Mutating an antibody Fv against a Tdi1 domain-containing protein

The target was a T6SS immunity protein Tdi1 C-terminal domain-containing protein from Pseudomonadota, and the sequence used may be a single domain of it.

Target sequence: MTTLTWSDIFIDASLLDTSGLLANWPKTMTGKMRALGCSAFGDLYFERQNGHIERLDLLEGGTHIIASDIEEFQIMMNSPEWQETNLLTEGMCLLKEKGVERGANQFYGFAPHPAFVGRIDWANAIALDANVWHSICAQILDGNE

Starting Fv: VH: DVQLQESGPSLVKPSQTLSLTCSVTGDFLVPPQLSWIRKFPGNRLEYMGYVGVLGTTYYNPSLKSRISITRDTSKNQYYLDLNSVTTEDTATYYCANRDLDYWGQGTLVTVSA VL: DIVLTQSPATLSVTPGNSVSLSCRASQSIGDTIHWYQQKSHESPRLLIKYADELMSGIPSRFSGSGSGTDFTLSINSVETEDFGMYFCQQEFGYKVTFGGGTKLEIK

Backbone model:
């Protein structure tokens, strides 16, 4: 069984050019926010002024409120069920077993993007530059919600 | 511009399945996310659920044993099925985008013997 | 689940006067409240997002305010075209709920 560490599945915002990533989403990402980090697939987690924690979804587009405050979010992040749902930990194990690795400032992306296929096809997973993956997703999804 | 139009029968008998279609036209790169909402007599609105870009669904827990939202991306059509209806399911049914900022015109469905 | 309570259920007003419509949440929701207008035989129309962000094309006599649990939609100098139903709406995760509505009618 492949073992995942926290740094495998969640990238702290301090390790990313989050303002550059956000610039790809002028229609979706509006208002004041503080970036918290990204999944290995580039989904961006951020805090609003009211303390709500939201997620930008790179595969479906748009944002969702996922926690009422940072304390609830930190508790949720420790749940294996939450990690599978939000960070795709089973897919991560598959990619590691297949030797598909990502470097610093890269996300796992898909070619073609799953929105064109209608499902996630793990055979199509590749490591991409973080901003390139956000740019591709935003060109497809920004303003489509 | 994206346009939405509901269609389906206006009368359904109790215990049967209510089936509606939402036809989507307009300029889009991928199938949009689509929600279903209903308005009961007395003006109460209820969010029923949605289907996402990848075909993933969310259903209102109050309906989840009875509801199915599906789509045919080749036809740009989205479908609502609500099983085992009662007279309490009489409502005007709307489709709308995920953000609920554009809506179809709605279709009244009456559940009566 | 979060419950939205709108008051009053019906509000009678003479055109030219100003009104305020209330929406209260059962728990704090920050500013994630949206307001809709629905006239007879029409679909709901989004007026305001996030408590106070007026949508493009909506007259400036409409405004919104509030945060936490108490929210207000204000209409300055009501016009005859403004009569109808008004709903507040919130979302958390994938859960969407609407208030029970306020009917704005001519006095």
């Amino acid at each position: 069984m492949t073992t995942l560490t926290w740094s495998d599945i969640f990238i702290d915002a301090s390790l990313l050019d989050t303002s550059g990533l956000l610039a790809n989403w002028p229609k979706t990402m509006t208002g004041k926010m503080r970036a918290l980090g990204c999944s290995a697939f580039g989904d961006l987690y951020f805090e609003r002024q009211n303390g709500h924690i939201e997620r930008l979804d790179l595969l479906e587009g748009g944002t969702h409120i996922i926690a009422s405050d940072i304390e609830e979010f930190q508790i949720m992040m420790n749940s294996p069920e939450w990690q599978e749902t939000n960070l795709l930990t089973e897919g991560m194990c598959l990619l590691k077993e297949k030797g598909v690795e990502r470097g610093a400032n890269q996300f796992y992306g898909f070619a073609p993007h799953p929105a064109f296929v209608g499902r996630i096809d793990w055979a199509n997973a590749i490591a991409l530059d973080a901003n390139v993956w956000h740019s591709i997703c935003a060109q497809i999804l920004d303003g489509n919600e | 511009d994206v346009q939405l139009q509901e269609s389906g029968p206006s009368l359904v008998k109790p215990s049967q399945t209510l089936s509606l279609t939402c036809s989507v036209t307009g300029d889009f790169l991928v199938p949009p996310q689509l929600s279903w909402i209903r308005k009961f007599p007395g003006n109460r609105l209820e969010y029923m659920g949605y289907v996402g870009v990848l075909g993933t669904t969310y259903y209102n827990p109050s309906l989840k044993s009875r509801i199915s939202i599906t789509r045919d991306t080749s036809k740009n059509q989205y479908y609502l099925d609500l099983n085992s209806v009662t007279t309490e399911d009489t409502a005007t049914y709307y489709c709308a985008n995920r953000d609920l900022d554009y809506w179809g015109q709605g279709t009244l469905v009456t559940v009566s013997a | 689940d979060i419950v939205l309570t709108q008051s009053p259920a019906t509000l009678s007003v003479t055109p030219g006067n100003s009104v305020s419509l209330s929406c209260r949440a059962s728990q704090s929701i920050g500013d994630t409240i949206h307001w809709y207008q629905q006239k007879s035989h029409e679909s709901p129309r989004l007026l305001i997002k996030y408590a106070d962000e007026l949508m493009s094309g909506i007259p400036s006599r409409f405004s919104g305010s509030g945060s936490g649990t108490d929210f207000t939609l204000s209409i300055n100098s009501v016009e005859t075209e403004d009569f109808g139903m008004y709903f507040c709406q919130q979302e958390f995760g994938y859960k969407v709920t609407f208030g029970g509505g306020t009917k704005l009618e001519i006095k």

Residues of the Fv carry the prefix HC (heavy chain) or LC (light chain), and those without a prefix belong to the target. Numbering is sequential along each chain and follows no antibody scheme. All structures here were computed, and every statement about binding rests on a prediction for the modelled interface, with nothing measured.

The site combined a largely nonpolar patch (P114, A115, F116, I120 and I140), a loop bearing L59 and E60, a strand running from H64 to A67, and the last residue of the target sequence, E145. In the starting model, CDR-H1 and CDR-H2 covered the patch and the E60 loop, CDR-H3 met E145, and the light chain lay along the strand. Each round altered the working design, meaning the best design up to that point, and was judged against it.

Round 1. With HC V53L engineered into CDR-H2, the target was predicted to find the Fv a tighter partner. Like the valine, the leucine packed against E60 and A115 and hydrogen-bonded to E60 through its backbone. The differences lay nearby: HC L54 gained packing on R119 and I120, and HC T56 formed a hydrogen bond to E60. Meanwhile HC V30 lost touch with I140, and the hydrogen bonds from HC L54 to E60 and from HC N97 to E145 dropped out. The longer side chain may have helped by changing how the loop sat. The mutation entered the working design.

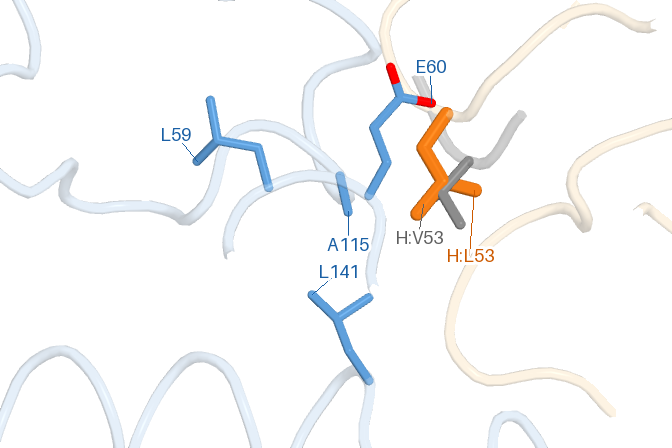
HC V53L beside target L59, E60, A115 and L141, with the old side chain in gray, the new one in orange and target residues in blue, as in all the close-ups. Here and below, any dashes link polar atoms that lie close in one sampled model; the discussion ignores those that don't recur across predictions.

Round 2. After HC D99G + LC G93K, the Fv showed a predicted gain in affinity over the working design. HC D99, in CDR-H3, had only grazed N144, whereas the glycine made a backbone-to-backbone hydrogen bond with E145. In CDR-L3, LC K93 kept the glycine's backbone bond to I65, added packing on I66 and A67, and formed a salt bridge with E72. Both changes made chemical sense, since one removed a negative charge near an acidic residue and the other filled out contact with the strand. Their shares of the gain could not be separated, and both were carried forward.

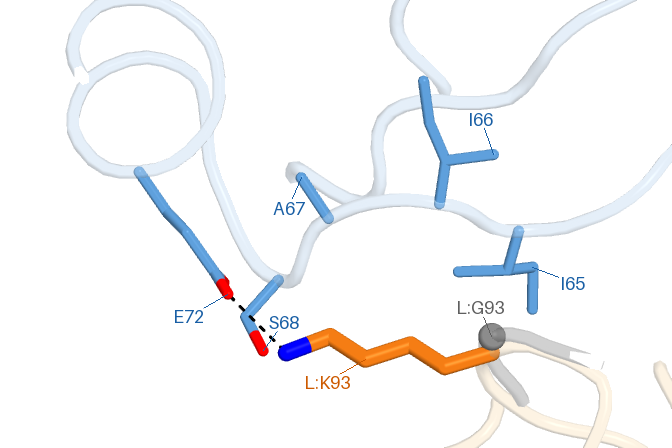
LC G93K with target I65, I66, A67, S68 and E72.

Round 3. Introducing HC L53I + HC L54I decreased the computed affinity for the target. Both isoleucines kept their backbone hydrogen bonds to E60, and HC I53 picked up A115, which the leucine no longer touched in the working model. HC I54 still packed on L59, E60, P114 and I120 but lost R119. Farther off, LC Y94 gained I66 and LC E91 lost its hydrogen bond to H64. Isoleucine branches closer to the backbone than leucine and may have fitted this loop less well, though neither position could be singled out. Both leucines stayed.

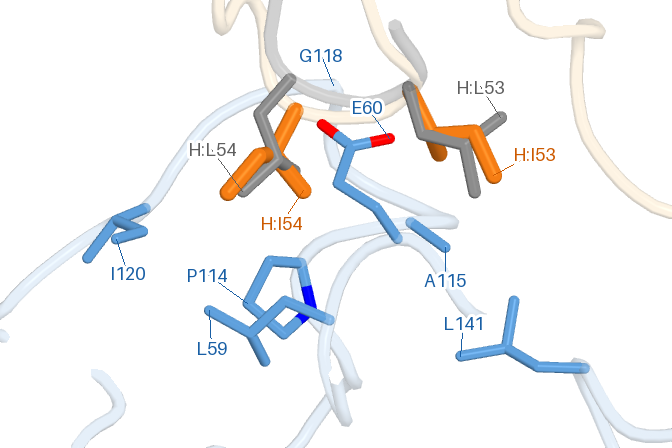
HC L53I + HC L54I with target L59, E60, P114, A115, G118, I120 and L141.

Round 4. The HC Q33K variant was predicted to leave the Fv about as able to bind the target as before. The glutamine, in CDR-H1, had hydrogen-bonded to the backbone of E60. The lysine did so too, while also bonding to the backbone of G61, packing on E60 and E145, and forming a salt bridge with E145. The cost of stripping water from a charged group and holding a flexible side chain still may have cancelled these additions. The working design kept HC Q33.

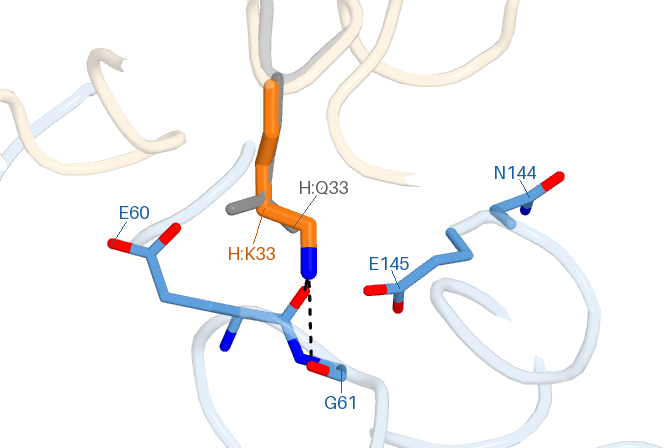
HC Q33K with target E60, G61, N144 and E145.

Round 5. Given LC K93L, the target was expected to find the Fv an essentially unchanged partner. The leucine gave up the salt bridge with E72 but preserved the backbone bond to I65 and the packing on I66 and A67. It also packed on I65, and its neighbor LC Y94 gained I66. This suggested that the salt bridge was dispensable when nonpolar contact along the strand could make up for it. The lysine was retained.

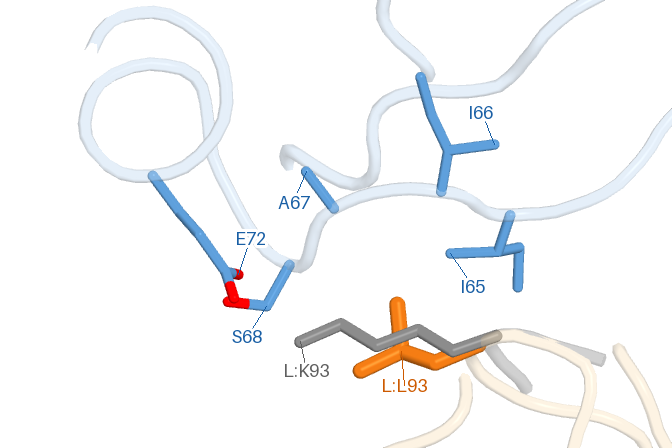
LC K93L with target I65, I66, A67, S68 and E72.

Round 6. After HC V30A, the model showed a loss in affinity relative to the working design. In that design the CDR-H1 valine packed against A115, F116 and I140, while the alanine only brushed A115. The adjacent HC L29 also lost its contact with F116. A lone methyl group was probably too small to cover this hydrophobic surface, and the valine stayed.

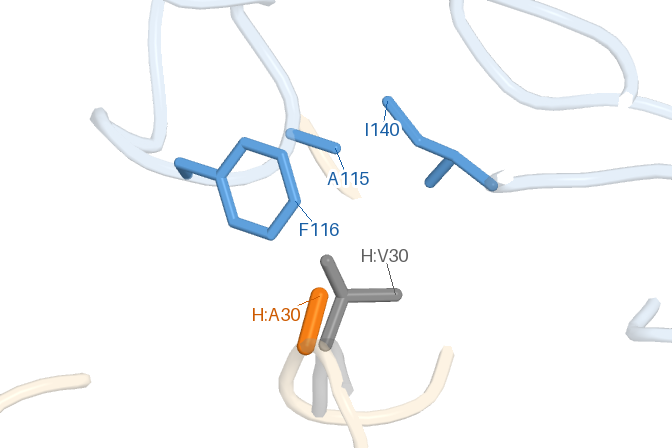
HC V30A with target A115, F116 and I140.

Round 7. Introducing LC E91N into CDR-L3 greatly decreased the predicted affinity. The glutamate had hydrogen-bonded to H64, but the shorter, neutral asparagine made no lasting contact with the target. The losses spread: LC K93 gave up its backbone bond to I65, LC F92 its packing on S68, and HC R98 its packing on E145. That pattern suggested the glutamate helped hold CDR-L3 and the neighboring CDR-H3 in position, beyond any bond of its own to the target. The mutation was discarded.

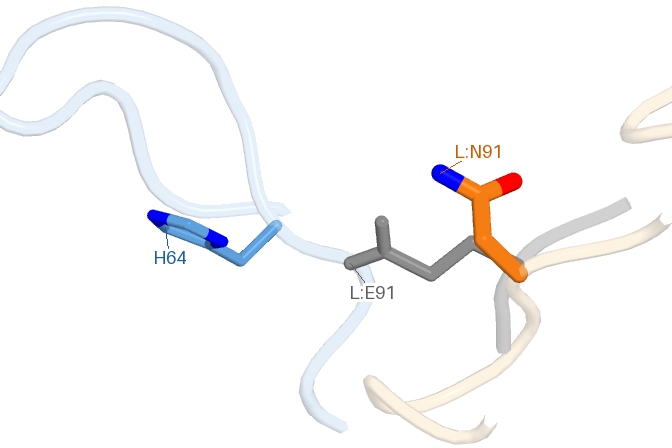
LC E91N with target H64.

Round 8. The HC L53V variant, a return to the starting residue, was predicted to leave the Fv less able to bind. The valine kept the backbone bond and packing with E60 and added A115. Elsewhere, HC V30 and HC Q33 gained hydrogen bonds to N144 and G61 respectively, and HC R98 packed on H64. These contacts did not explain the decline, but the result agreed with round 1 in favoring leucine, which remained in place.

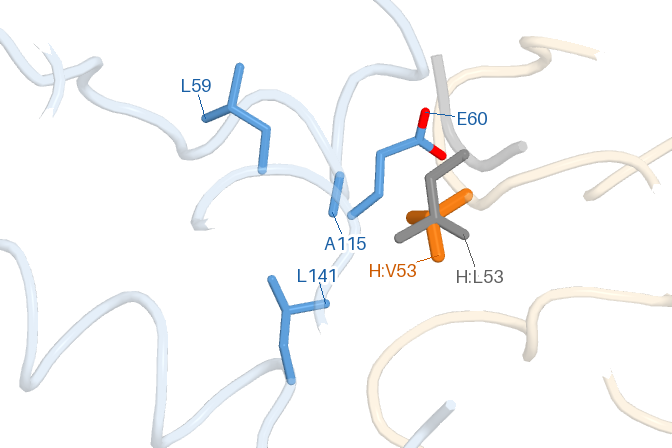
HC L53V with target L59, E60, A115 and L141.

Round 9. With HC G52R built into CDR-H2, the target was predicted to find the Fv a far looser partner. The glycine had scarcely met E60. The arginine packed on it and formed salt bridges with D57 and E60, but it also brought its positive charge close to R55, and HC T56 lost its hydrogen bond to E60. Repulsion, crowding or the loss of glycine's backbone freedom may have outweighed the new ion pairs. The glycine was kept.

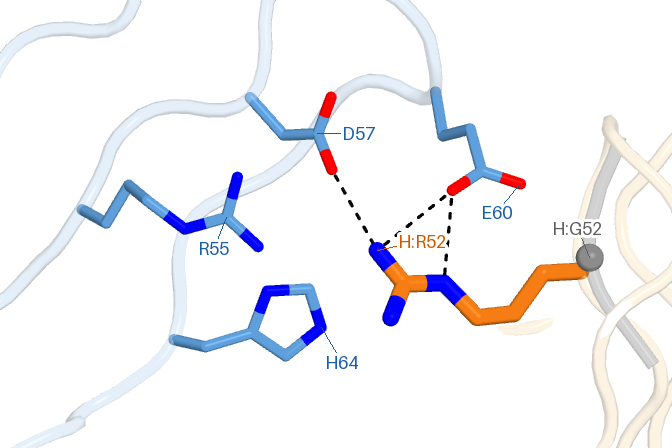
HC G52R with target R55, D57, E60 and H64.

Round 10. After HC V30G, the Fv showed a large computed loss in affinity. The valine's packing on A115, F116 and I140 vanished, with no stable contact to replace it, and HC L29 came away from both F116 and I140. Together with round 6, this gave an orderly series in which valine ranked above alanine and glycine fared worst. The side chain appeared both to cover the patch and to keep its neighbor there, so HC V30 stayed.

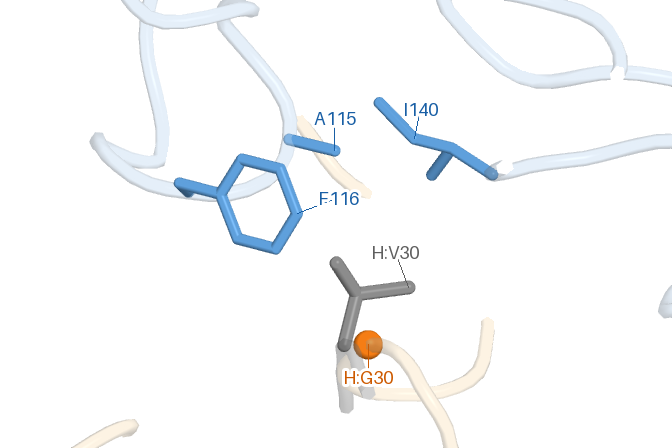
HC V30G with target A115, F116 and I140.

Round 11. Introducing LC K93Y lowered the predicted affinity for the target. The tyrosine kept the backbone bond to I65 and the packing on I66, and it reached M76, but it lost both the A67 contact and the E72 salt bridge. Leucine had given up that salt bridge without penalty, so the missing charge was unlikely to be the whole cause. A rigid ring may have lain along the strand less well than either aliphatic chain. The working design kept the lysine.

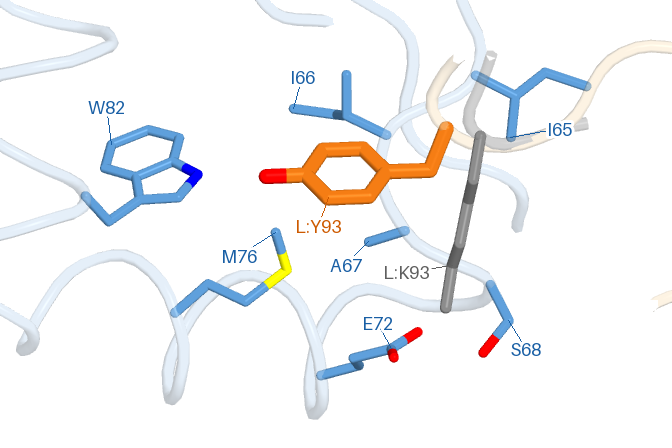
LC K93Y with target I65, I66, A67, S68, E72, M76 and W82.

Round 12. The LC T32K variant was predicted to leave the Fv better able to bind the target. The threonine, in CDR-L1, had packed on I65. The lysine preserved that packing and extended to a salt bridge with E54, which apparently outweighed having the like-charged R48 nearby. The hydrogen bond from LC E91 to H64 disappeared despite the improvement, a further hint that this bond alone did not account for round 7. LC K32 joined the working design.

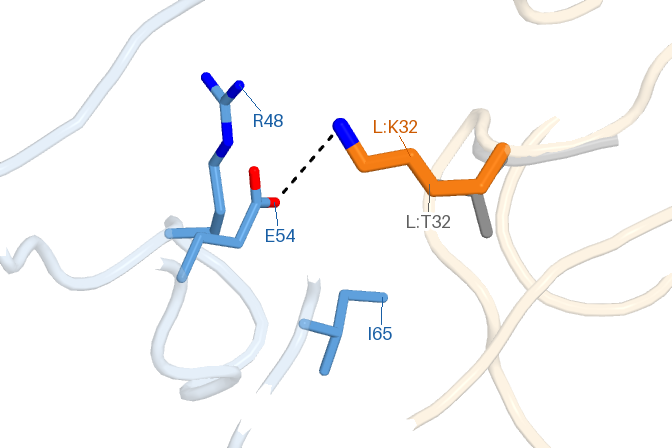
LC T32K with target R48, E54 and I65.

Round 13. Once HC L54E was engineered in, the target was expected to find the Fv a much looser partner. The leucine had nestled among L59, E60, P114, R119 and I120, with a backbone hydrogen bond to E60. The variant could not be placed reliably on the target, so its contacts were unknown. A carboxylate would plausibly be unwelcome in a mostly nonpolar pocket beside the acidic E60, even with R119 close by. The leucine was retained.

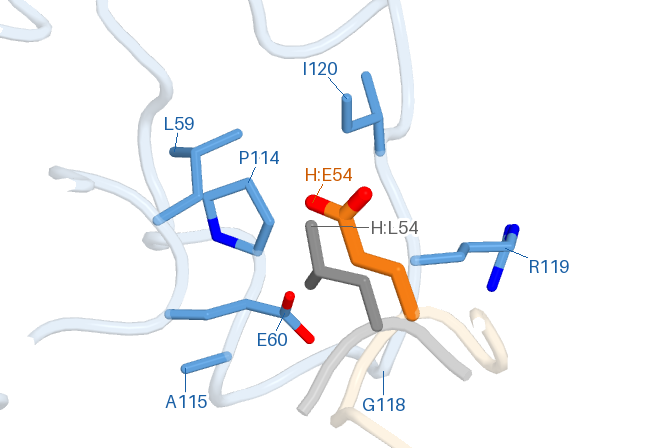
HC L54E, laid onto the earlier design's pose, with target L59, E60, P114, A115, G118, R119 and I120.

Round 14. After HC G99N, the Fv showed rough parity in predicted affinity with the working design. The asparagine replaced the glycine's backbone-to-backbone bond with another hydrogen bond to E145 and packed against that residue. HC R98 lost its own packing on E145, while LC Y94 gained a hydrogen bond to R55. The position evidently had room for a small, neutral side chain but gained nothing from it, and the glycine stayed.

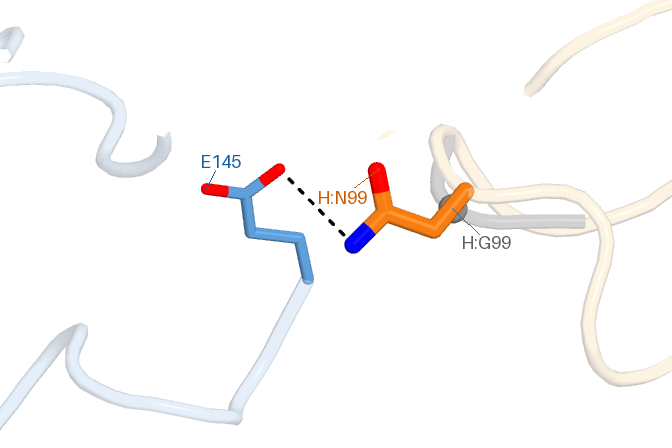
HC G99N with target E145.

Round 15. Introducing HC G99E + LC K93L sharply decreased the modelled affinity. LC L93 behaved as in round 5, holding I65, I66 and A67 without the E72 salt bridge. HC E99 packed on E145 but lost the backbone bond to it, and HC R98 lost both its backbone bond and its packing there. HC T56 also let go of E60, although LC Y94 gained a bond to R55. Because LC K93L alone had been neutral, albeit in an earlier working design, the likelier cause was the glutamate placed against the acidic E145. Neither mutation was kept.

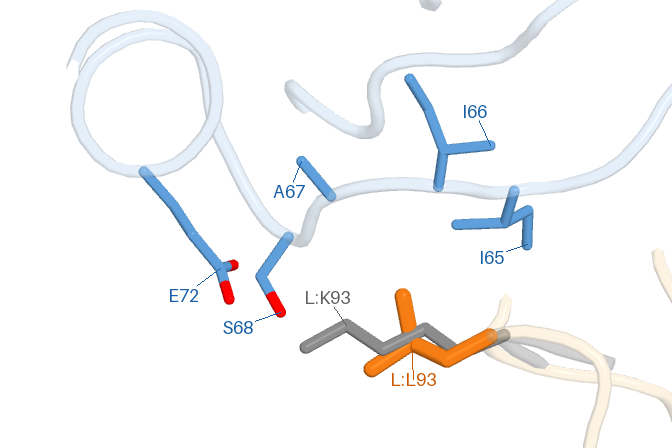
LC K93L with target I65, I66, A67, S68 and E72.

Round 16. The HC G99D + LC K32T variant, which restored two starting residues, was predicted to leave the Fv less able to bind. The aspartate made no persistent target contact, and the backbone bonds to E145 from both HC 98 and HC 99 were lost. The threonine still packed on I65 but offered no salt bridge to E54. HC V30 also lost I140, and HC L54 its backbone bond to E60. Round 12 suggested that removing the lysine had a cost, and an acid near E145 may have added to it, but this pair could not apportion the loss. The working design was unchanged.

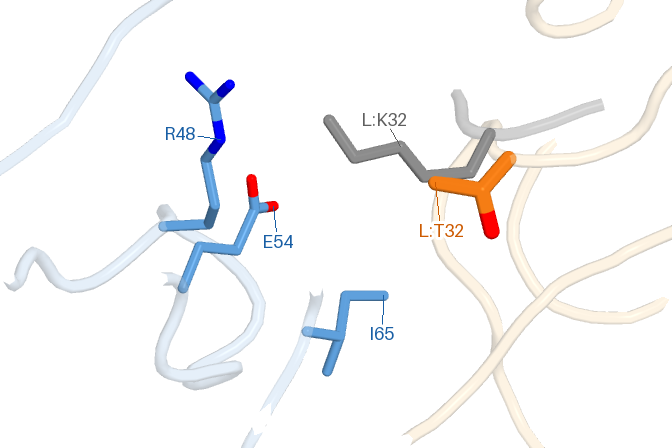
LC K32T with target R48, E54 and I65.

The best design overall was the one reached in round 12, carrying HC V53L + HC D99G + LC T32K + LC G93K. It was predicted to bind far better than the starting Fv, and its interface was modelled with confidence.

Final Fv: VH: DVQLQESGPSLVKPSQTLSLTCSVTGDFLVPPQLSWIRKFPGNRLEYMGYVGLLGTTYYNPSLKSRISITRDTSKNQYYLDLNSVTTEDTATYYCANRGLDYWGQGTLVTVSA VL: DIVLTQSPATLSVTPGNSVSLSCRASQSIGDKIHWYQQKSHESPRLLIKYADELMSGIPSRFSGSGSGTDFTLSINSVETEDFGMYFCQQEFKYKVTFGGGTKLEIK

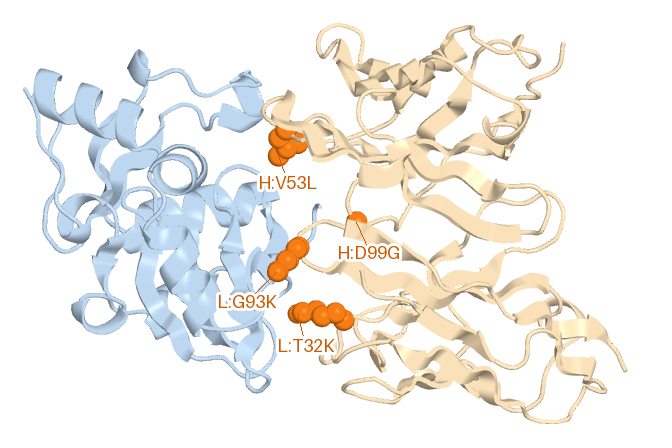
The whole final complex, with the target in pale blue, the Fv in pale orange and the side chains that differ from the start as orange spheres.

Against this target, the predictions favored hydrophobic cover of the nonpolar patch: HC L29 and HC V30 against F116 and I140, and HC L54 among L59, P114 and I120. Leucine was preferred to valine at HC 53, beside E60. Shrinking HC V30, putting an acid at HC 54 and replacing HC G52 with arginine were all strongly or plainly disfavored, and paired isoleucines at HC 53 and HC 54 also did worse. Near E145, the models favored backbone hydrogen bonds from CDR-H3 and a small, neutral residue at HC 99, either glycine or asparagine. Acids there fared poorly, though they were introduced only alongside other mutations.

On the light chain, the predictions favored a lysine at LC 32 that packed on I65 and reached E54, and glutamate over asparagine at LC 91. At LC 93 they favored lysine or leucine over tyrosine, with the backbone bonded to I65 and the side chain lying along I66 and A67. A new salt bridge was no guarantee of predicted gain, as HC Q33K and HC G52R showed, and the models gave reason to add one only where the surrounding packing and hydrogen bonds could largely be preserved.